The target is an Sm domain-containing protein from Mesangiospermae.

Target sequence: MASITEEESAVKEPLDLIRLSLDERIYVKLRSDRELRGKLHAYDQHLNMILGDVEEVVTTVEIDDETYEEIVRTTKRTVPFLFVRGDGVILVSPPLRTA

Starting binder sequence: NKLSKKKRSIIIKALLDSKDGDDYFEIKIDKFEDDNGNVIELKPEKSKGFKYDPSARKMIKLLIKMALEEATGGKPISDSLIDDALDEVDRLNQ

Here is the predicted structure of the unmutated complex.
């Protein structure tokens, strides 16, 4: 699990963290270099998820031919509802913890 | 009374493979309103590259239901209407 949830230092299964995040905005990192932020409406045991009010960020890394430096480019879009296949998920974390 | 037809396109995206880009399917809503305004018809269309995974059907039905209720201002949508649309998507993707 990502270090964002460090107060949960005990070993937790991913589904336990996702269950606590129902109706909360979460962060999802996908295999496709895509990152999603959206409200978690539903999930299942395979990490299939329904997100709402989704912001999708796609990151592309290019090499500058002149300086040999990496150039990071981002593309953002919004989607009102998105189905996320569980087999594409690398990481799920809540973006904000409430006290 | 008169039958009014409203068409709404709801794009439901499912990410199937990151290397191939976005996969999605689109379900268009044909809404027929009589004097009571209670008729809704779904007419799915095949979308580029999307293949509906039967194991995810329950979750996709929920997605469609939520999107349609948002699009119709909270009108409840029957499961049978959604099932009929998904069966047509399956047929179109053969």
């Amino acid at each position: 699990m990502a270090s964002i949830t460090e107060e949960e230092s005990a070993v937790k299964e991913p589904l336990d963290l996702i269950r606590l995040s129902l109706d909360e905005r979460i962060y999802v990192k996908l295999r496709s270099d895509r990152e999603l932020r959206g409200k978690l409406h539903a999930y299942d045991q395979h990490l299939n998820m329904i997100l709402g009010d989704v912001e999708e960020v796609v990151t592309t890394v290019e090499i500058d031919d002149e300086t040999y430096e990496e150039i990071v480019r981002t593309t953002k879009r919004t989607v009102p509802f998105l189905f996320v296949r569980g087999d594409g998920v690398i990481l799920v974390s809540p973006p904000l913890r409430t006290a | 009374n008169k039958l009014s037809k409203k068409k709404r396109s709801i794009i439901i995206k499912a990410l199937l493979d990151s290397k191939d880009g976005d996969d999605y399917f689109e379900i268009k809503i044909d809404k027929f309103e009589d004097d009571n305004g209670n008729v809704i018809e779904l007419k799915p269309e095949k979308s580029k590259g999307f293949k509906y995974d039967p194991s995810a059907r329950k979750m996709i039905k929920l997605l469609i239901k939520m999107a349609l209720e948002e699009a119709t201002g909270g009108k409840p949508i029957s499961d049978s209407l959604i099932d009929d649309a998904l069966d047509e998507v399956d047929r179109l993707n053969q």

All structures and binding effects here are computed by a model, not measured.

Problem: With the starting binder as the reference, what do the mutations L15Y and M59V do?

Solution: Computed binding goes down, and the model cannot place the candidate reliably. The binder's Leu15, in helix 1, only grazes the target, but its Met59, in helix 2, nestles among target residues including Tyr43, Ile50 and Phe83. Short, branched valine may not fill that space.

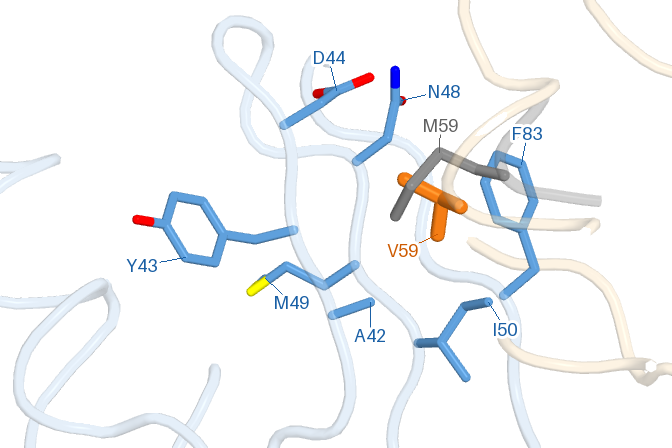
M59V, with the old side chain gray, the new one orange and target residues, including Tyr43, Ile50 and Phe83, blue. Throughout, dashed lines are the polar contacts of just the one model drawn; the description keeps to bonds found in a majority of the models.

Problem: How does a candidate with K13P, L16N, L62Q and L63M fare?

Solution: The calculation disfavors it and finds no dependable complex. In the reference, Leu16 rests on target Arg85, while binder Leu62 and Leu63 cover target Ile50. Polar replacements probably weaken this packing, and proline may distort helix 1.

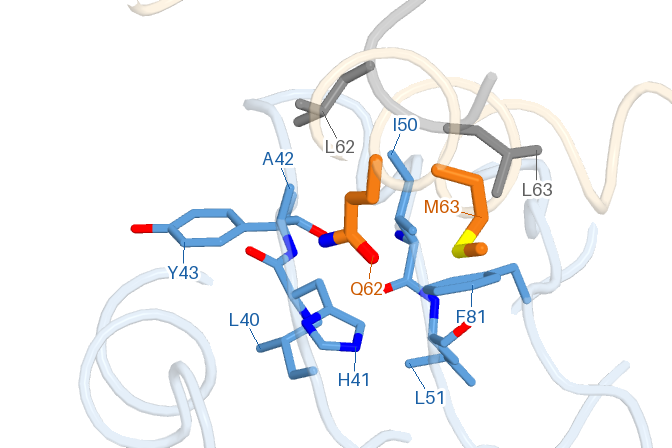
L63M and L62Q, overlaid on the earlier pose, near target His41, Ile50 and Phe81.

Problem: What follows from A56Q and I60L in helix 2?

Solution: The pair is predicted to be advantageous, and this candidate becomes the reference. Gln56 keeps alanine's contact with target Phe83, whereas binder Leu60 touches that ring less than isoleucine does. Elsewhere, binder Tyr24 gains a hydrogen bond to target Arg77. The contacts at the mutated positions do not themselves explain the gain.

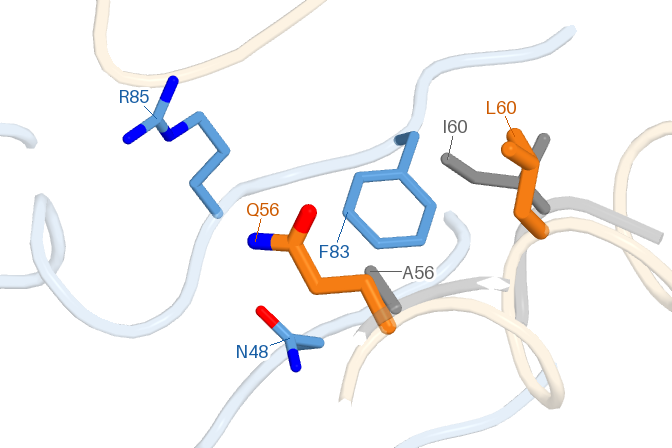
A56Q and I60L beside target Asn48, Phe83 and Arg85.

Problem: What happens with D23F and M59H?

Solution: Computed binding falls sharply, leaving no trustworthy placement. In the binder's loop, Asp23 hydrogen-bonds to both the side chain and backbone of target Ser32, which a phenylalanine side chain cannot do. Histidine, more rigid and polar than methionine, may also fit position 59 poorly.

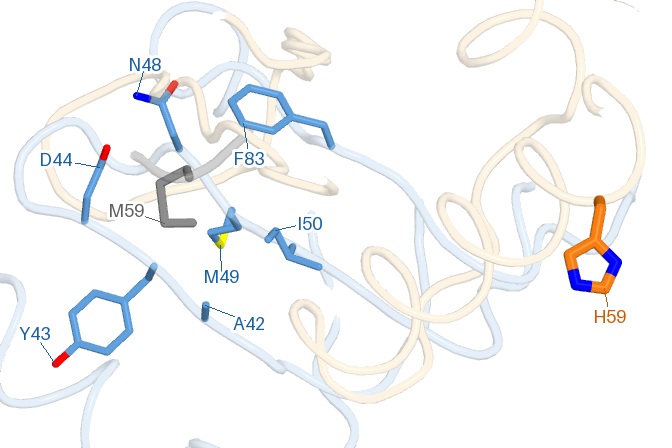
M59H, overlaid on the earlier pose, among target Tyr43, Ile50 and Phe83.

Problem: How do D22Q, Y24I, S55Q and L63M compare with the reference?

Solution: They are predicted to be damaging, and the binding arrangement becomes uncertain. Binder Asp22 forms a salt bridge with target Arg34, and binder Tyr24 hydrogen-bonds to target Arg34, Glu56 and Arg77. Losing both the charge and the hydroxyl is a plausible cause.

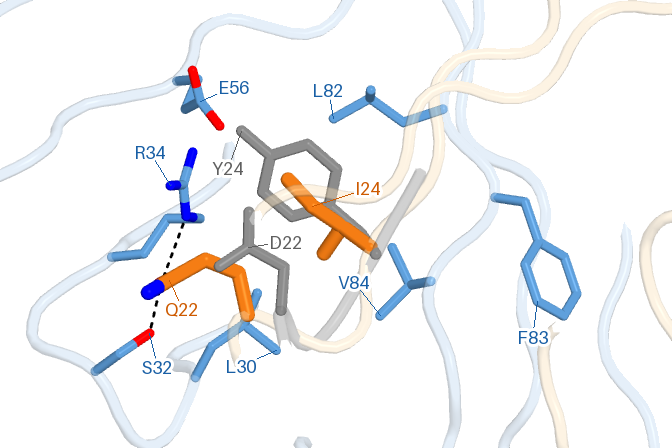
Y24I and D22Q near target Arg34, Glu56 and Leu82.

Problem: What if helix 2 takes Q56N, L60G and L63I?

Solution: The calculation strongly disfavors this candidate and cannot dock it convincingly. All three reference side chains lie on or near target Phe83, and binder Leu63 also meets target Ile50 and Phe81. Shortening or reshaping them may loosen the fit, while glycine tends to destabilize helices.

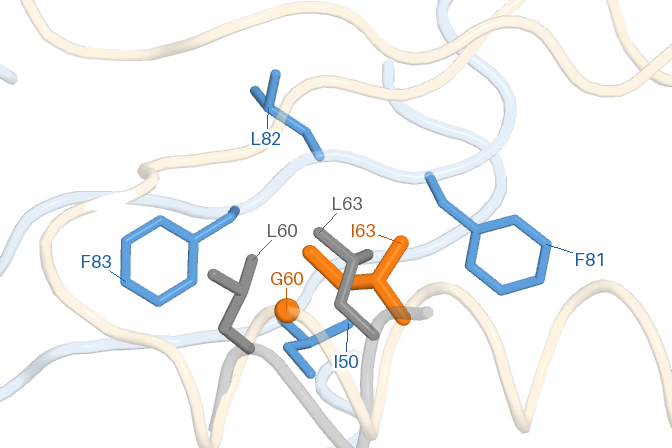
L63I and L60G facing target Ile50, Phe81 and Phe83.

Problem: What is the effect of D23E with the reversion Q56A?

Solution: Computed binding drops, with no reliable structure to inspect. Glutamate keeps the charge of binder Asp23, but its extra carbon may misalign the hydrogen bonds to target Ser32. Removing the glutamine that lies on target Phe83 could contribute too.

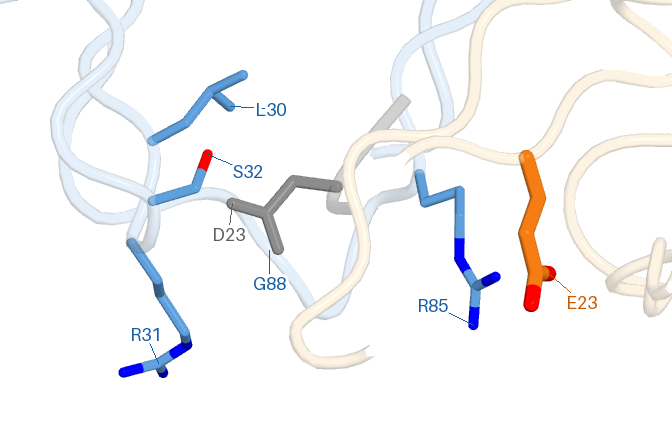
D23E, overlaid on the earlier pose, near target Leu30, Ser32 and Arg85.

Problem: How do the hydrophobic exchanges M59I and L62M turn out?

Solution: They are disfavored by the calculation, and the binder's position is unresolved. Both reference residues contact target Ile50, with the methionine also reaching target Ala42, Tyr43 and Asp44. Because the replacements remain nonpolar, shape appears to matter as well as hydrophobicity.

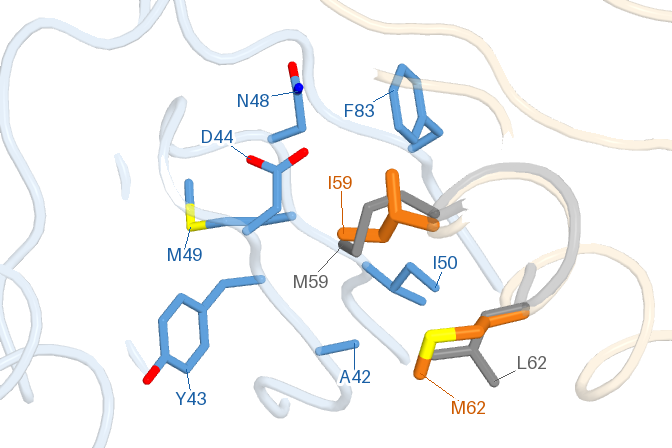
M59I and L62M beside target Ala42, Tyr43 and Ile50.

Problem: What do K6I, F25Y and A67Q bring?

Solution: Computed binding goes up greatly, making this the new reference. Gln67 lies against target Phe81, which alanine scarcely reaches, and binder Met66 gains contact with target Ile50. In the binder's loop, Tyr25 preserves phenylalanine's backbone hydrogen bond to target Phe83 and its packing against target Phe83 and Arg85. Binder Ile6 makes no lasting contact. Fuller packing along helix 2 may explain the gain, though no mutation is tested alone.

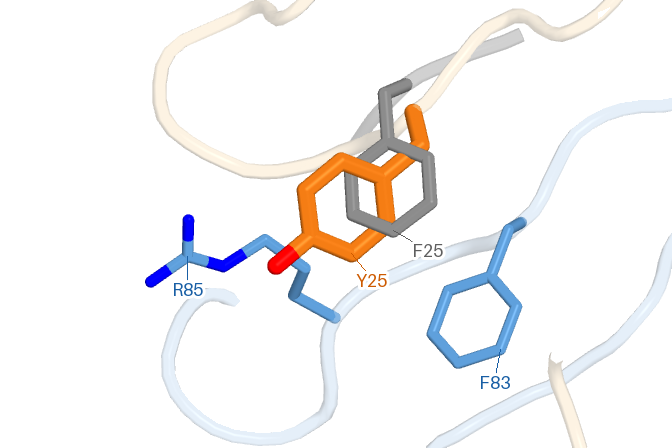
F25Y with target Phe83 and Arg85.

Problem: Where do D23E, Y25G and Q67A lead?

Solution: They are predicted to be highly damaging, and no credible complex emerges. Glycine removes the ring lying on target Phe83 and Arg85 and may make the loop too flexible to pair with the target's backbone. Alanine probably gives up the reach to target Phe81, and glutamate may disturb the bonds to target Ser32.

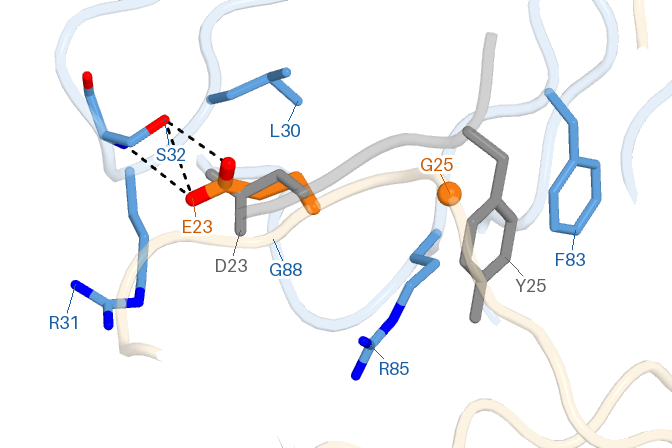
D23E and Y25G near target Ser32, Phe83 and Arg85.

Problem: What about D23V, Y25E, M59L and M66K?

Solution: Computed binding plunges, and the model settles on no clear placement. Valine lacks the oxygens that bond to target Ser32, and glutamate lacks tyrosine's aromatic face. Lysine introduces a charge where binder Met66 meets target His41, Ile50 and Phe81. Both the loop and the helix probably suffer.

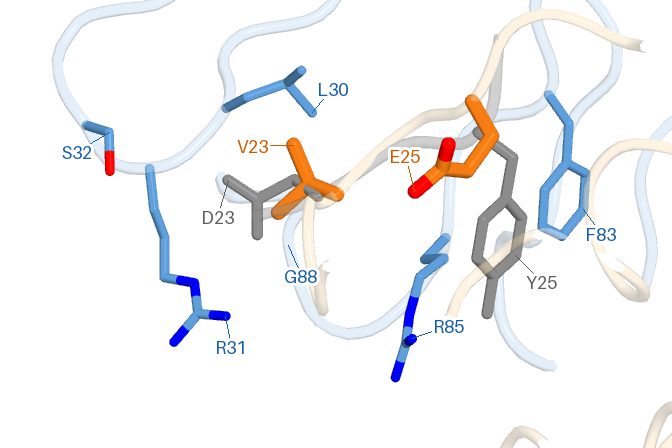
D23V and Y25E beside target Leu30, Ser32, Phe83 and Arg85.

Problem: How does the binder respond to D23E, Y24R and L81K?

Solution: This candidate is heavily disfavored by the calculation, its bound geometry left in doubt. Binder Tyr24 sits against target Arg34 and hydrogen-bonds to target Arg77, so an arginine there may be repelled, adding to any cost of D23E. Binder Leu81, in helix 3, has no persistent target contact.

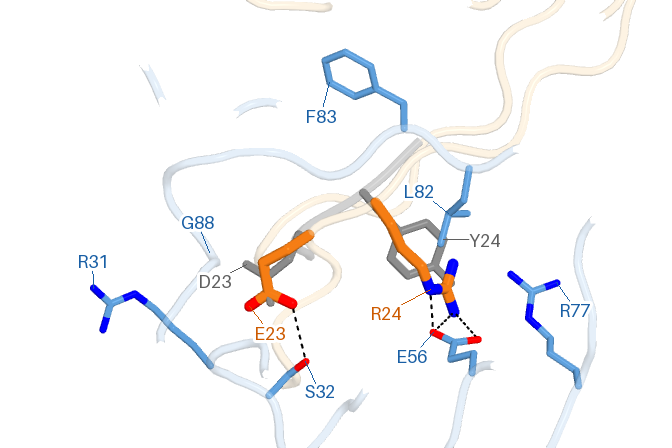
Y24R and D23E near target Ser32, Glu56, Arg77 and Leu82.

Problem: What results from E26L, L62F and M66L?

Solution: Computed binding goes down. Leu26 still touches target Leu82 but loses glutamate's salt bridge to target Arg77 and its contact with target Val79. Binder Leu66 loses target Ile50. These losses apparently outweigh new contacts, including binder Phe62 with target Ala42 and a hydrogen bond from binder Gln56 to target Asn48.

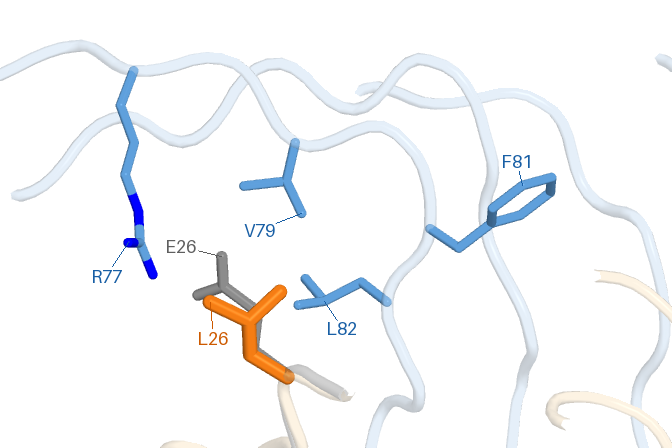
E26L with target Arg77, Val79, Phe81 and Leu82.

Problem: How does a candidate carrying D20T, D22G, D23E and Q67E compare?

Solution: The set is predicted to be severely damaging, and its contacts cannot be modelled with confidence. Binder Asp20 and Asp22 make little or no contact in the reference. Likelier causes are disturbed bonds to target Ser32, a new charge against target Phe81, or an altered loop shape.

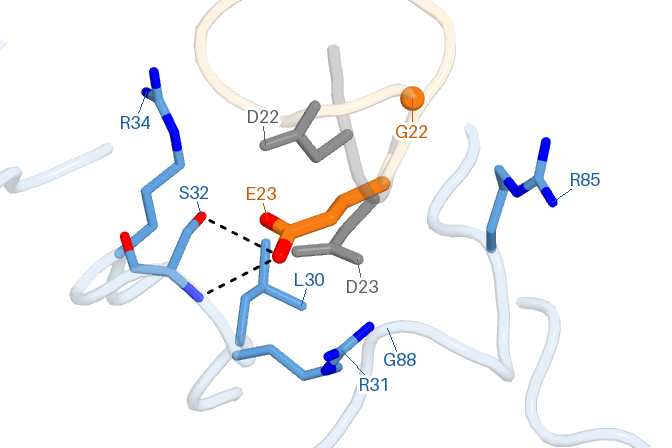
D23E and D22G near target Ser32, Arg34 and Arg85.

Problem: What do Y25F, Q56Y, M59I and E70W do together?

Solution: Computed binding declines steeply, without a dependable docking. Isoleucine may fit poorly in the site of binder Met59, and the large rings at positions 56 and 70 could crowd target Phe83 and Phe81. Y25F is a less obvious cause, since phenylalanine makes the same contacts in the previous reference.

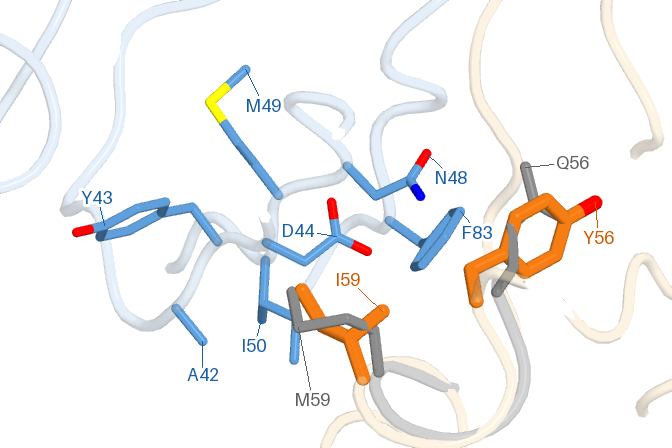
M59I and Q56Y among target Tyr43, Asn48, Ile50 and Phe83.

Problem: What is the outcome of G21D, D30K, E33L and T72I?

Solution: The calculation favors this candidate, which becomes the reference. Asp21 forms a salt bridge with target Arg34 where glycine makes no stable contact, and binder Tyr24 gains packing against target Leu30 and Glu56. The other mutated residues do not engage the target, so the new charge pair is the likeliest explanation, although indirect effects remain possible.

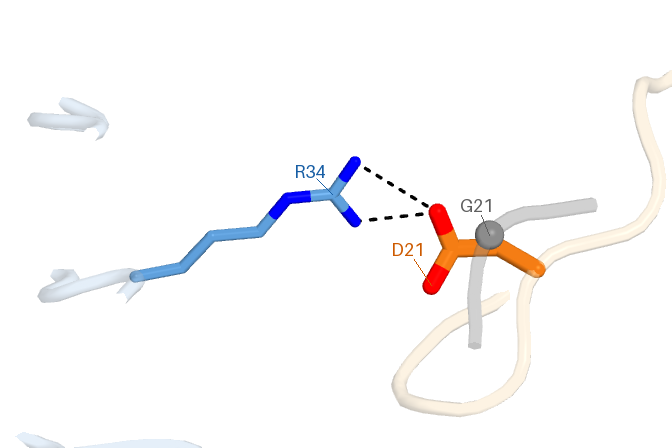
G21D beside target Arg34.

Problem: How do D22E, D23E, Y25Q and Q56F fare?

Solution: They are predicted to be very damaging, and the binder adopts a different pose. Phe56 still meets target Phe83, but binder positions 22, 23 and 25 disengage, losing their hydrogen bonds to target Ser32, Phe83 and Arg85. This suggests that the loop helps set the binder's orientation.

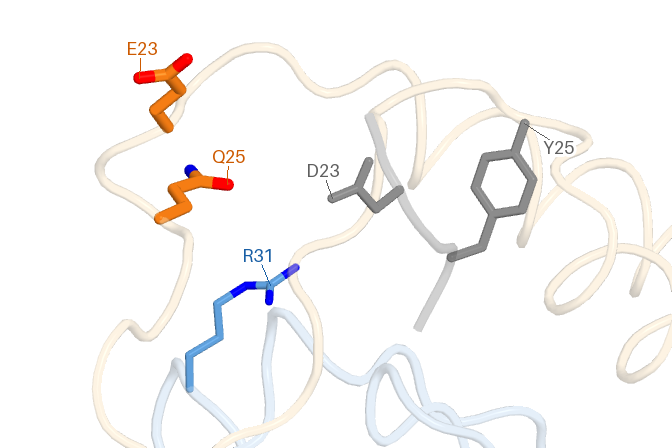
D23E and Y25Q near target Arg31, with the old binder overlaid on the new pose.

The best design overall carries A56Q, I60L, K6I, F25Y, A67Q, G21D, D30K, E33L and T72I. Its computed binding is far better than that of the starting binder, and its interface is predicted with confidence.

Final binder sequence: NKLSKIKRSIIIKALLDSKDDDDYYEIKIKKFLDDNGNVIELKPEKSKGFKYDPSQRKMLKLLIKMQLEEAIGGKPISDSLIDDALDEVDRLNQ

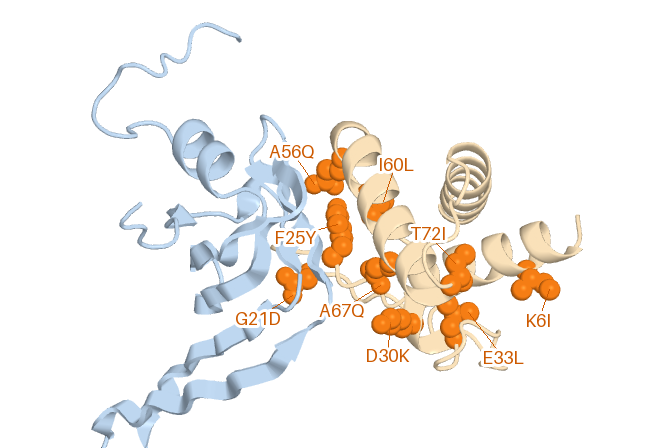
The whole final complex, with the target pale blue, the binder pale orange and side chains that differ from the start as orange spheres.

The predictions favor a binder that holds this target with both a loop and a helix, though each preference is inferred from mutations made in groups. The loop does best when acidic and aromatic. Its Asp21 and Glu26 pair with target Arg34 and Arg77, and its short Asp23 bonds to target Ser32. Its Tyr24 combines packing with hydrogen bonding, while a ring at position 25 lies on target Phe83 and Arg85, whose backbones pair with the loop's own.

On helix 2, the predictions favor a flexible, unbranched Met59, with nonpolar Leu60, Leu62, Leu63 and Met66 covering the patch formed by target Ile50, Phe81 and Phe83. Glutamines at binder positions 56 and 67 flank this patch and rest on its rings.

The calculation disfavors every candidate that replaces binder Asp23 or Met59, even with a similar residue such as glutamate or leucine. It also argues against removing the loop's rings or salt bridges, putting positive charge beside the target's arginines, placing charges on the hydrophobic patch, and introducing glycine or proline into the helices.